The target is a bacterial thioredoxin domain-containing protein. The site the binder covers is built mostly from loops, with a small contribution from helices, and presents exposed tryptophans and a proline beside a stretch rich in arginine and lysine.

Target sequence: MAAPYASNQPERSAIDATQGLVALDFGANWCGYCRAAEPLIDQALGDYPAARHIRVEDGPGRPLGRSFRIKLWPTVVVLKDGQEVARVVRPVDADAVRQALAQAGA

Starting design, an 85-residue minibinder: SMEGKLDKIVDAVKANPNVSLFDLIMDMMILMDPMDDEDFDEADEALADFVKAVKADPKRMMRHFRRFIRRLRRIIRRFLRKLAQ

A model of the two together, with the target as the first chain:
């Protein structure tokens, strides 16, 4: 069973201060699209073992998701040293996520 | 149209007031997706207020819903007016 999207969210400044490759994954625990994407996201991240996968619950009025302009779930924001380099919205295969991760590694 | 899609959601809620709050949130987020950041933020605040009100007072869900829809229609019309110019 996959780890839940965390209701306790980091401050935006803490996210901006991260180093290395981060997959910041916004969603909701009862979201069907999020459940369908979970194995695809996990598969893609298997190719990037140094990547940190952070799952944050999003919803109306939640500040971290709003600061990243999240509109649909799931959205995976790929960060390199705290800076967004790509994002993927409602991935339908692992290649979509892998391509976003590759942009940060290139 | 965005207003037409809103009308369909409103009609669906009137026909089935027991609709899941999560499903309604998802439908609203999809509807709001085309908005610019400023209007989206206002709509998101309105939706957050609605969710909070329903959780605190579920017996009056339809009253809270109608108030939210009135706010949302105003935001949508403002957004659409910007697109027309």
């Amino acid at each position: 069973m996959a780890a839940p999207y965390a209701s306790n969210q980091p401050e935006r400044s803490a996210i901006d201060a991260t180093q290395g490759l981060v997959a910041l994954d916004f969603g909701a625990n009862w979201c069907g699209y999020c459940r369908a994407a979970e194995p695809l996201i996990d598969q893609a991240l298997g190719d990037y073992p140094a990547a940190r996968h952070i799952r944050v619950e999003d919803g109306p009025g939640r500040p971290l998701g709003r600061s990243f302009r999240i509109k649909l779930w799931p959205t995976v924001v790929v960060l390199k040293d705290g800076q967004e380099v790509a994002r993927v919205v409602r991935p339908v295969d692992a290649d979509a996520v892998r391509q976003a991760l590759a942009q940060a590694g290139a | 149209s965005m207003e037409g899609k809103l009308d369909k959601i409103v009609d669906a809620v009137k026909a089935n007031p027991n609709v899941s709050l999560f499903d309604l949130i998802m439908d609203m987020m999809i509807l709001m997706d085309p908005m610019d950041d400023e209007d989206f933020d206002e709509a998101d605040e309105a939706l957050a207020d609605f969710v909070k009100a329903v959780k605190a007072d579920p017996k009056r869900m339809m009253r809270h819903f109608r108030r939210f829809i009135r706010r949302l229609r105003r935001i949508i019309r403002r957004f659409l007016r910007k697109l027309a110019q």

All structures and changes in binding described here are a computational model's predictions, and none has been observed experimentally.

The binder meets the target with its second and third helices and the loop between them. Helix 2 lies across the target's Trp30, Pro60, Lys71, Leu72 and Trp73, while helix 3 runs past Pro60, Gly61, Arg66, Arg69 and Lys71. Each variant makes one substitution in the reference, meaning the best design so far, and is compared with it.

The first variant changes binder Glu45 to Asp, in helix 3, where the glutamate has no lasting contact with the target. It ranks better and becomes the reference. Asp45 forms a salt bridge with target Arg66, and binder Asp41 gains packing and a backbone hydrogen bond with the same arginine. Binder Phe40 gives up its contact with Arg66, while Met26 picks up target Trp30. Since the charge is unchanged, the shorter side chain probably places the carboxylate where the arginine can use it.

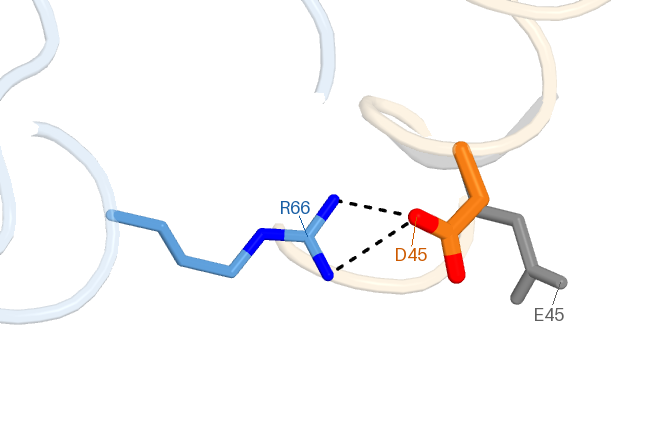
Binder Glu45 to Asp beside target Arg66, with the old side chain in gray, the new one in orange and the target residue in blue. Dashes in these pictures mark polar contacts in a single prediction; only those that persist from model to model count as bonds in the text.

In the connecting loop, binder Met35 makes a backbone hydrogen bond to target Lys71. Changing Met35 to Leu is predicted to be harmless but brings no gain, so methionine stays. Leucine only grazes Lys71, which suggests that the lost hydrogen bond contributes little.

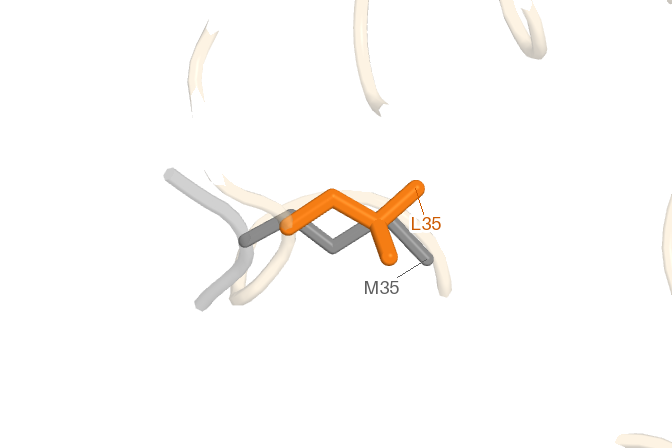
Binder Met35 to Leu, with no target residue near enough to be drawn.

Next comes Phe40 to Asp in the binder's helix 3, replacing a ring that rests against target Lys71. The variant ranks far worse, and it cannot be placed on the target with confidence. An acid might seem a natural partner for lysine, but much of a lysine side chain is hydrocarbon, and the ring probably offers it a nonpolar surface that aspartate cannot.

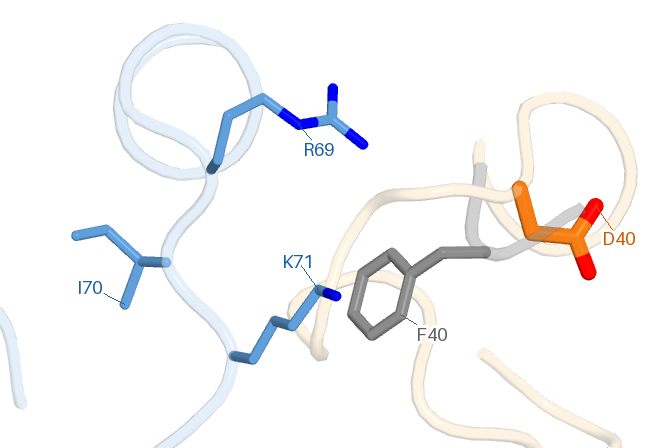
Binder Phe40 to Asp, overlaid on the reference pose, with target Arg69, Ile70 and Lys71.

Binder Asp44 lies against target Pro60 and Arg66, accepts a hydrogen bond from the Gly61 backbone and forms a salt bridge with Arg66. The substitution Asp44 to Val is predicted to be very harmful. No reliable arrangement of the complex emerges, plausibly because valine can supply neither the hydrogen bond nor the charge.

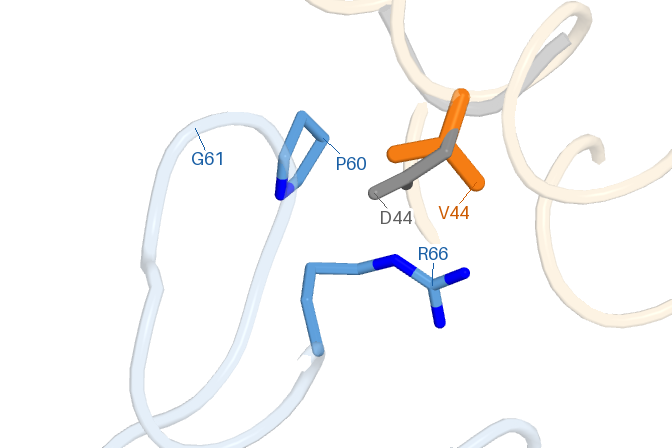
Binder Asp44 to Val, with target Pro60, Gly61 and Arg66.

Changing binder Asp45 to Lys reverses the charge of a residue paired with target Arg66. This ranks worse. The lysine finds no stable partner, and binder Asp41 also loses its salt bridge, packing and backbone hydrogen bond with Arg66. A positive charge here probably displaces the arginine, so the damage spreads to a neighbour.

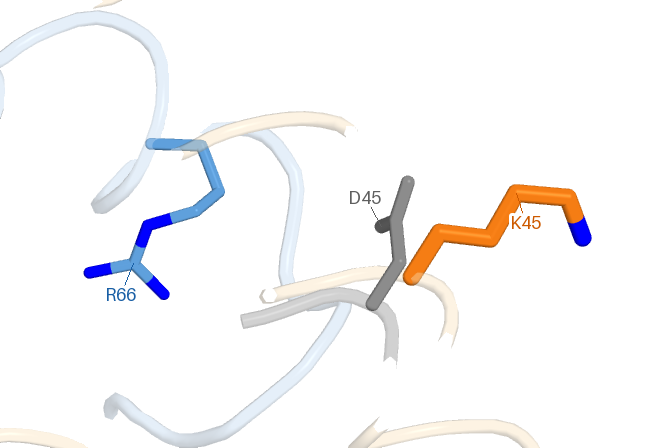
Binder Asp45 to Lys, shown with target Arg66.

Back at binder position 44, Asp44 to His puts an imidazole in place of the carboxylate that engages target Pro60, Gly61 and Arg66. It ranks far worse, with no trustworthy placement of the binder. Histidine can form hydrogen bonds but is larger and lacks the negative charge, so polarity alone appears insufficient.

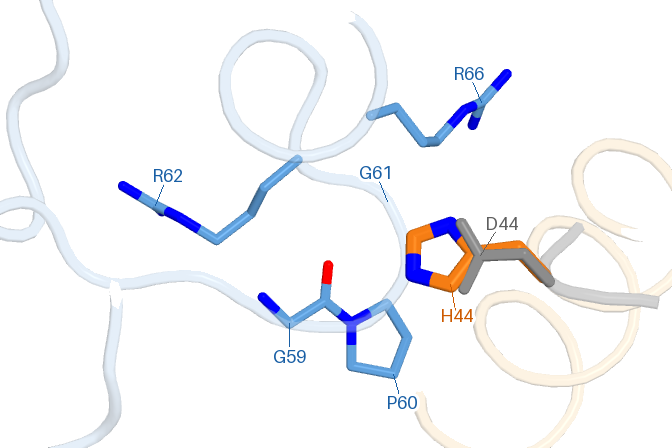
Binder Asp44 to His among target Gly59, Pro60, Gly61, Arg62 and Arg66.

Binder Asp41 forms salt bridges with target Arg66 and Arg69, alongside its packing and backbone hydrogen bond with Arg66. Lengthening it, Asp41 to Glu, is predicted to be harmful. The glutamate only brushes Arg66, and binder Asp37 trades its backbone hydrogen bond to target Arg69 for a salt bridge with Lys71. The extra methylene seems to carry the charge out of position for both arginines.

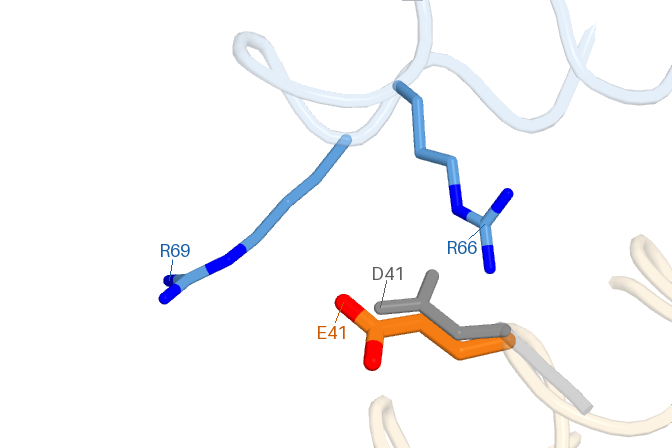
Binder Asp41 to Glu, with target Arg66 and Arg69.

On helix 2, binder Phe22 leans against target Trp30. With Phe22 to His, the design ranks better, and the new reference carries both His22 and Asp45. Histidine rests on the same tryptophan, so the contacts do not explain the gain. One possibility is that the position is partly exposed to water and suits a more polar ring.

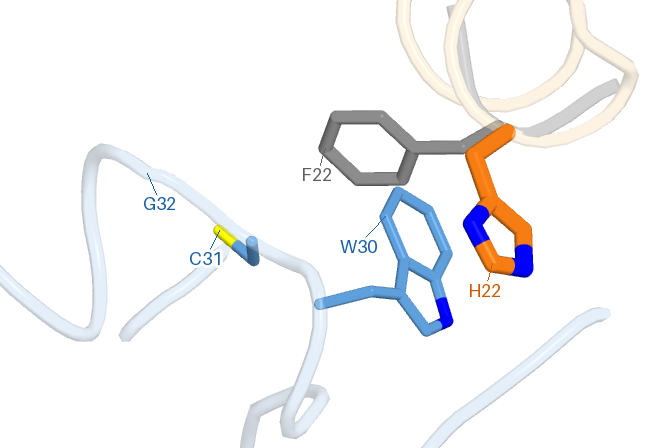
Binder Phe22 to His near target Trp30, Cys31 and Gly32.

The following variant takes binder His22 to Arg, replacing the ring on target Trp30 with a long, charged side chain. Its rank is essentially unchanged, and histidine is kept. Arginine also lies against Trp30, perhaps because its flat guanidinium group can likewise cover an aromatic surface while remaining hydrated.

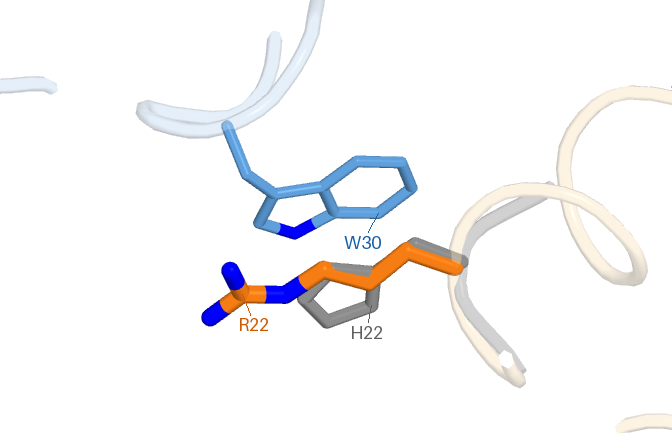
Binder His22 to Arg beside target Trp30.

In the current reference, binder Met26 nestles among target Trp30, Tyr33 and Trp73. Met26 to Tyr ranks about the same and is not carried forward. Tyrosine keeps the contacts with Trp30 and Tyr33, loses Trp73 and adds a hydrogen bond to target Arg90. The gain and loss may roughly cancel.

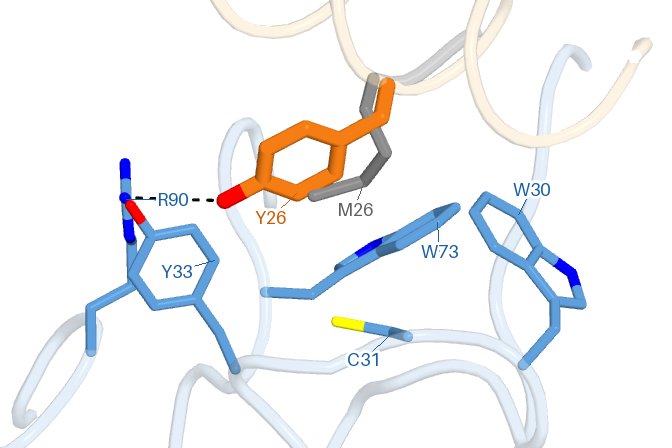
Binder Met26 to Tyr, with target Trp30, Cys31, Tyr33, Trp73 and Arg90.

Binder His22 to Leu swaps the imidazole on target Trp30 for an aliphatic group. The substitution is predicted to be harmful. Leucine still touches Trp30, but binder Ile25 loses its contact with that residue, and binder Met29 parts from target Trp73. A branched, nonpolar side chain may seat helix 2 less well against the tryptophans.

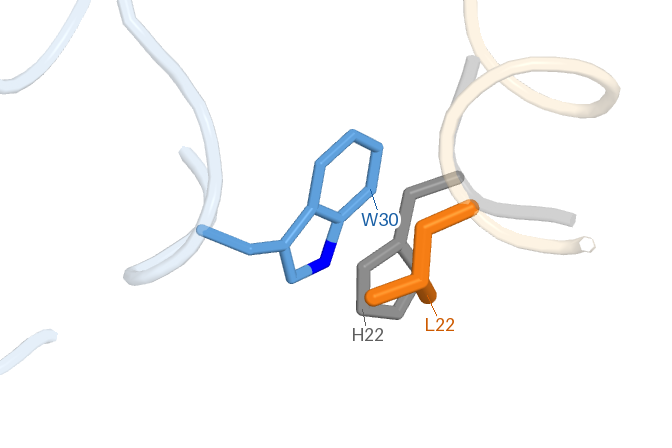
Binder His22 to Leu beside target Trp30.

Farther along helix 2, binder Ile30 only just reaches target Leu72 and Arg90. Ile30 to Asp is predicted to be helpful, and it joins His22 and Asp45 in the reference. The aspartate forms a salt bridge with Arg90, and binder Met26 gains contact with target Cys31. The likely benefit is that an underused hydrophobic group gives way to a partner for a nearby charge.

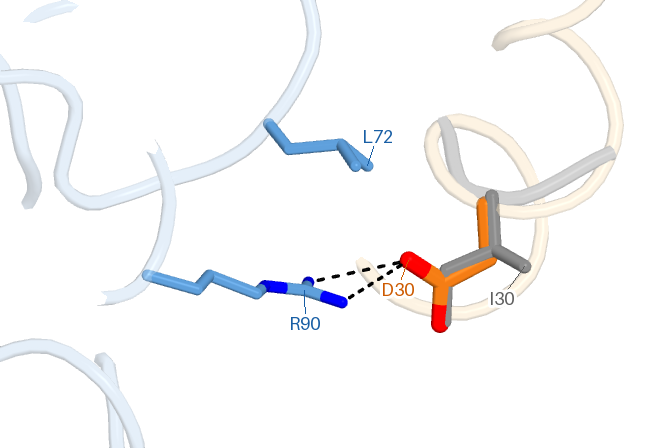
Binder Ile30 to Asp, with target Leu72 and Arg90.

Binder His22 to Trp enlarges the ring that sits against target Trp30. This variant ranks worse. The contact with Trp30 persists and binder Ile25 even gains one with target Trp73, so lost packing is not an evident cause. Taken with phenylalanine and leucine, the result suggests that this position prefers a polar side chain to a hydrophobic one.

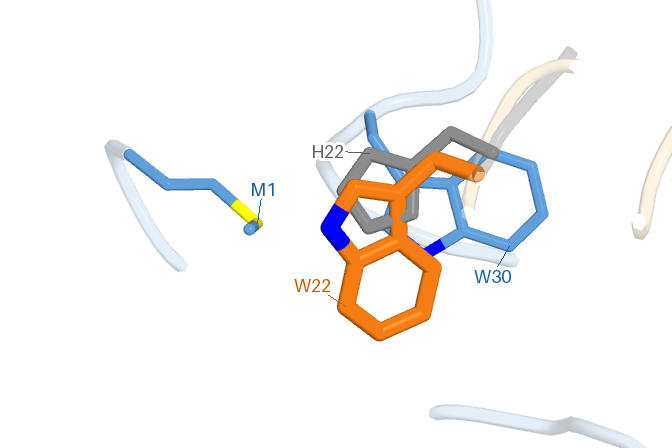
Binder His22 to Trp, with target Met1 and Trp30.

In helix 3, Asp44 to Tyr replaces the binder's acid at target Pro60, Gly61 and Arg66 with a phenol. The design ranks far worse. Tyrosine lies against target Gly59, Pro60 and Arg66 and hydrogen bonds to the Gly59 backbone, but the Gly61 bond and the salt bridge are gone. Binder Asp41 also loses its packing and backbone hydrogen bond with Arg66. As with valine and histidine, the missing ingredient is probably a compact carboxylate that serves backbone and arginine together.

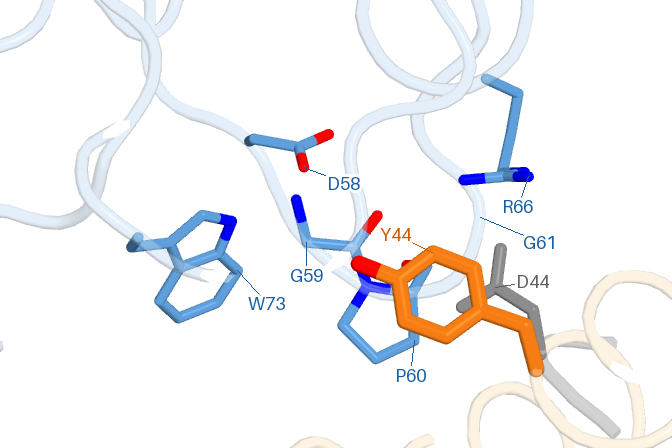
Binder Asp44 to Tyr among target Asp58, Gly59, Pro60, Gly61, Arg66 and Trp73.

A turn along the helix, binder Leu47 presses against target Pro60. Leu47 to Arg is predicted to be severely harmful, and the binder's position becomes uncertain. Arginine presumably spoils a nonpolar contact with the proline ring while bringing positive charge toward an already basic surface.

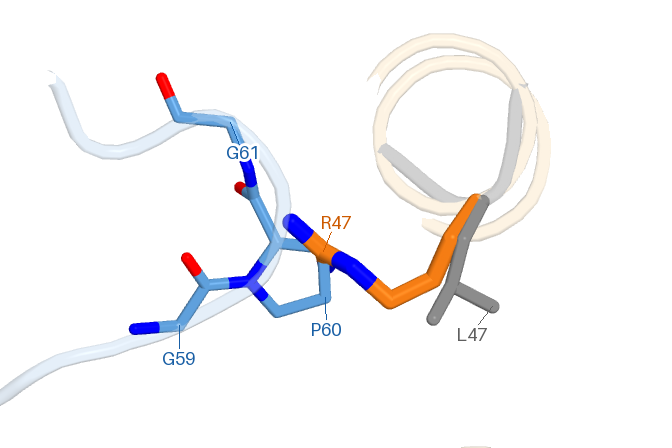
Binder Leu47 to Arg, overlaid on the reference pose, with target Gly59, Pro60 and Gly61.

Binder Asp33, in helix 2, makes a backbone hydrogen bond to target Lys71 and touches Leu72. The charge reversal Asp33 to Lys ranks level with the reference, which stays as it is. Lysine preserves both interactions, probably because neither depends on the side chain's charge.

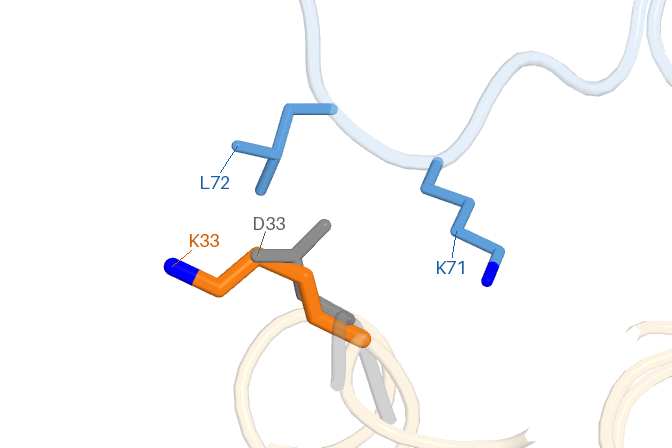
Binder Asp33 to Lys, with target Lys71 and Leu72.

The best design therefore combines Glu45 to Asp, Phe22 to His and Ile30 to Asp. It ranks far better than the start, and its interface is predicted with confidence.

Final sequence: SMEGKLDKIVDAVKANPNVSLHDLIMDMMDLMDPMDDEDFDEADDALADFVKAVKADPKRMMRHFRRFIRRLRRIIRRFLRKLAQ

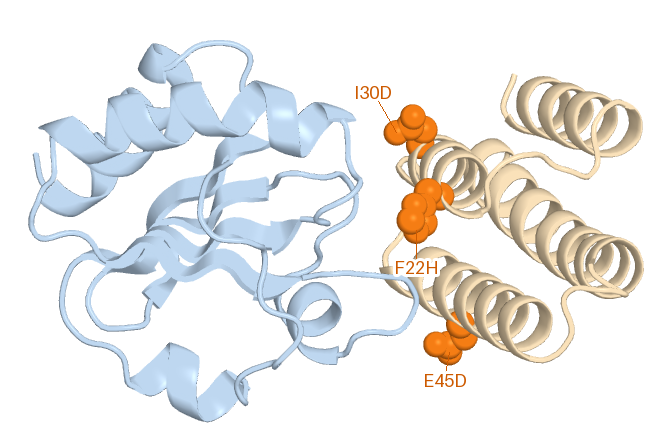
The whole final complex, with the target in pale blue, the binder in pale orange and the substituted His22, Asp30 and Asp45 side chains as orange spheres.

Against this target, the predictions favor short acids placed precisely against the arginines. Binder Asp41, Asp44 and Asp45 gather around target Arg66, Asp37 and Asp41 pair with Arg69, and Asp30 pairs with Arg90. Asp44, which also reaches the target's Gly61 backbone, tolerates none of the replacements tried, and aspartate outranks glutamate at both 41 and 45. Among these charges, the predictions favor keeping nonpolar side chains at binder Phe40 and Leu47, against target Lys71 and Pro60 respectively.

Over the target's aromatic patch, they favor a polar side chain with a flat face, histidine or arginine, at binder position 22, and accept methionine or tyrosine at 26. Binder positions 33 and 35, whose hydrogen bonds involve the backbone, each tolerate the one substitution tried. The choices to avoid in the binder are positive charge at 45 or 47, aspartate at 40, hydrophobic side chains at 22, longer acids at 41 or 45, and loss of the aspartate at 44.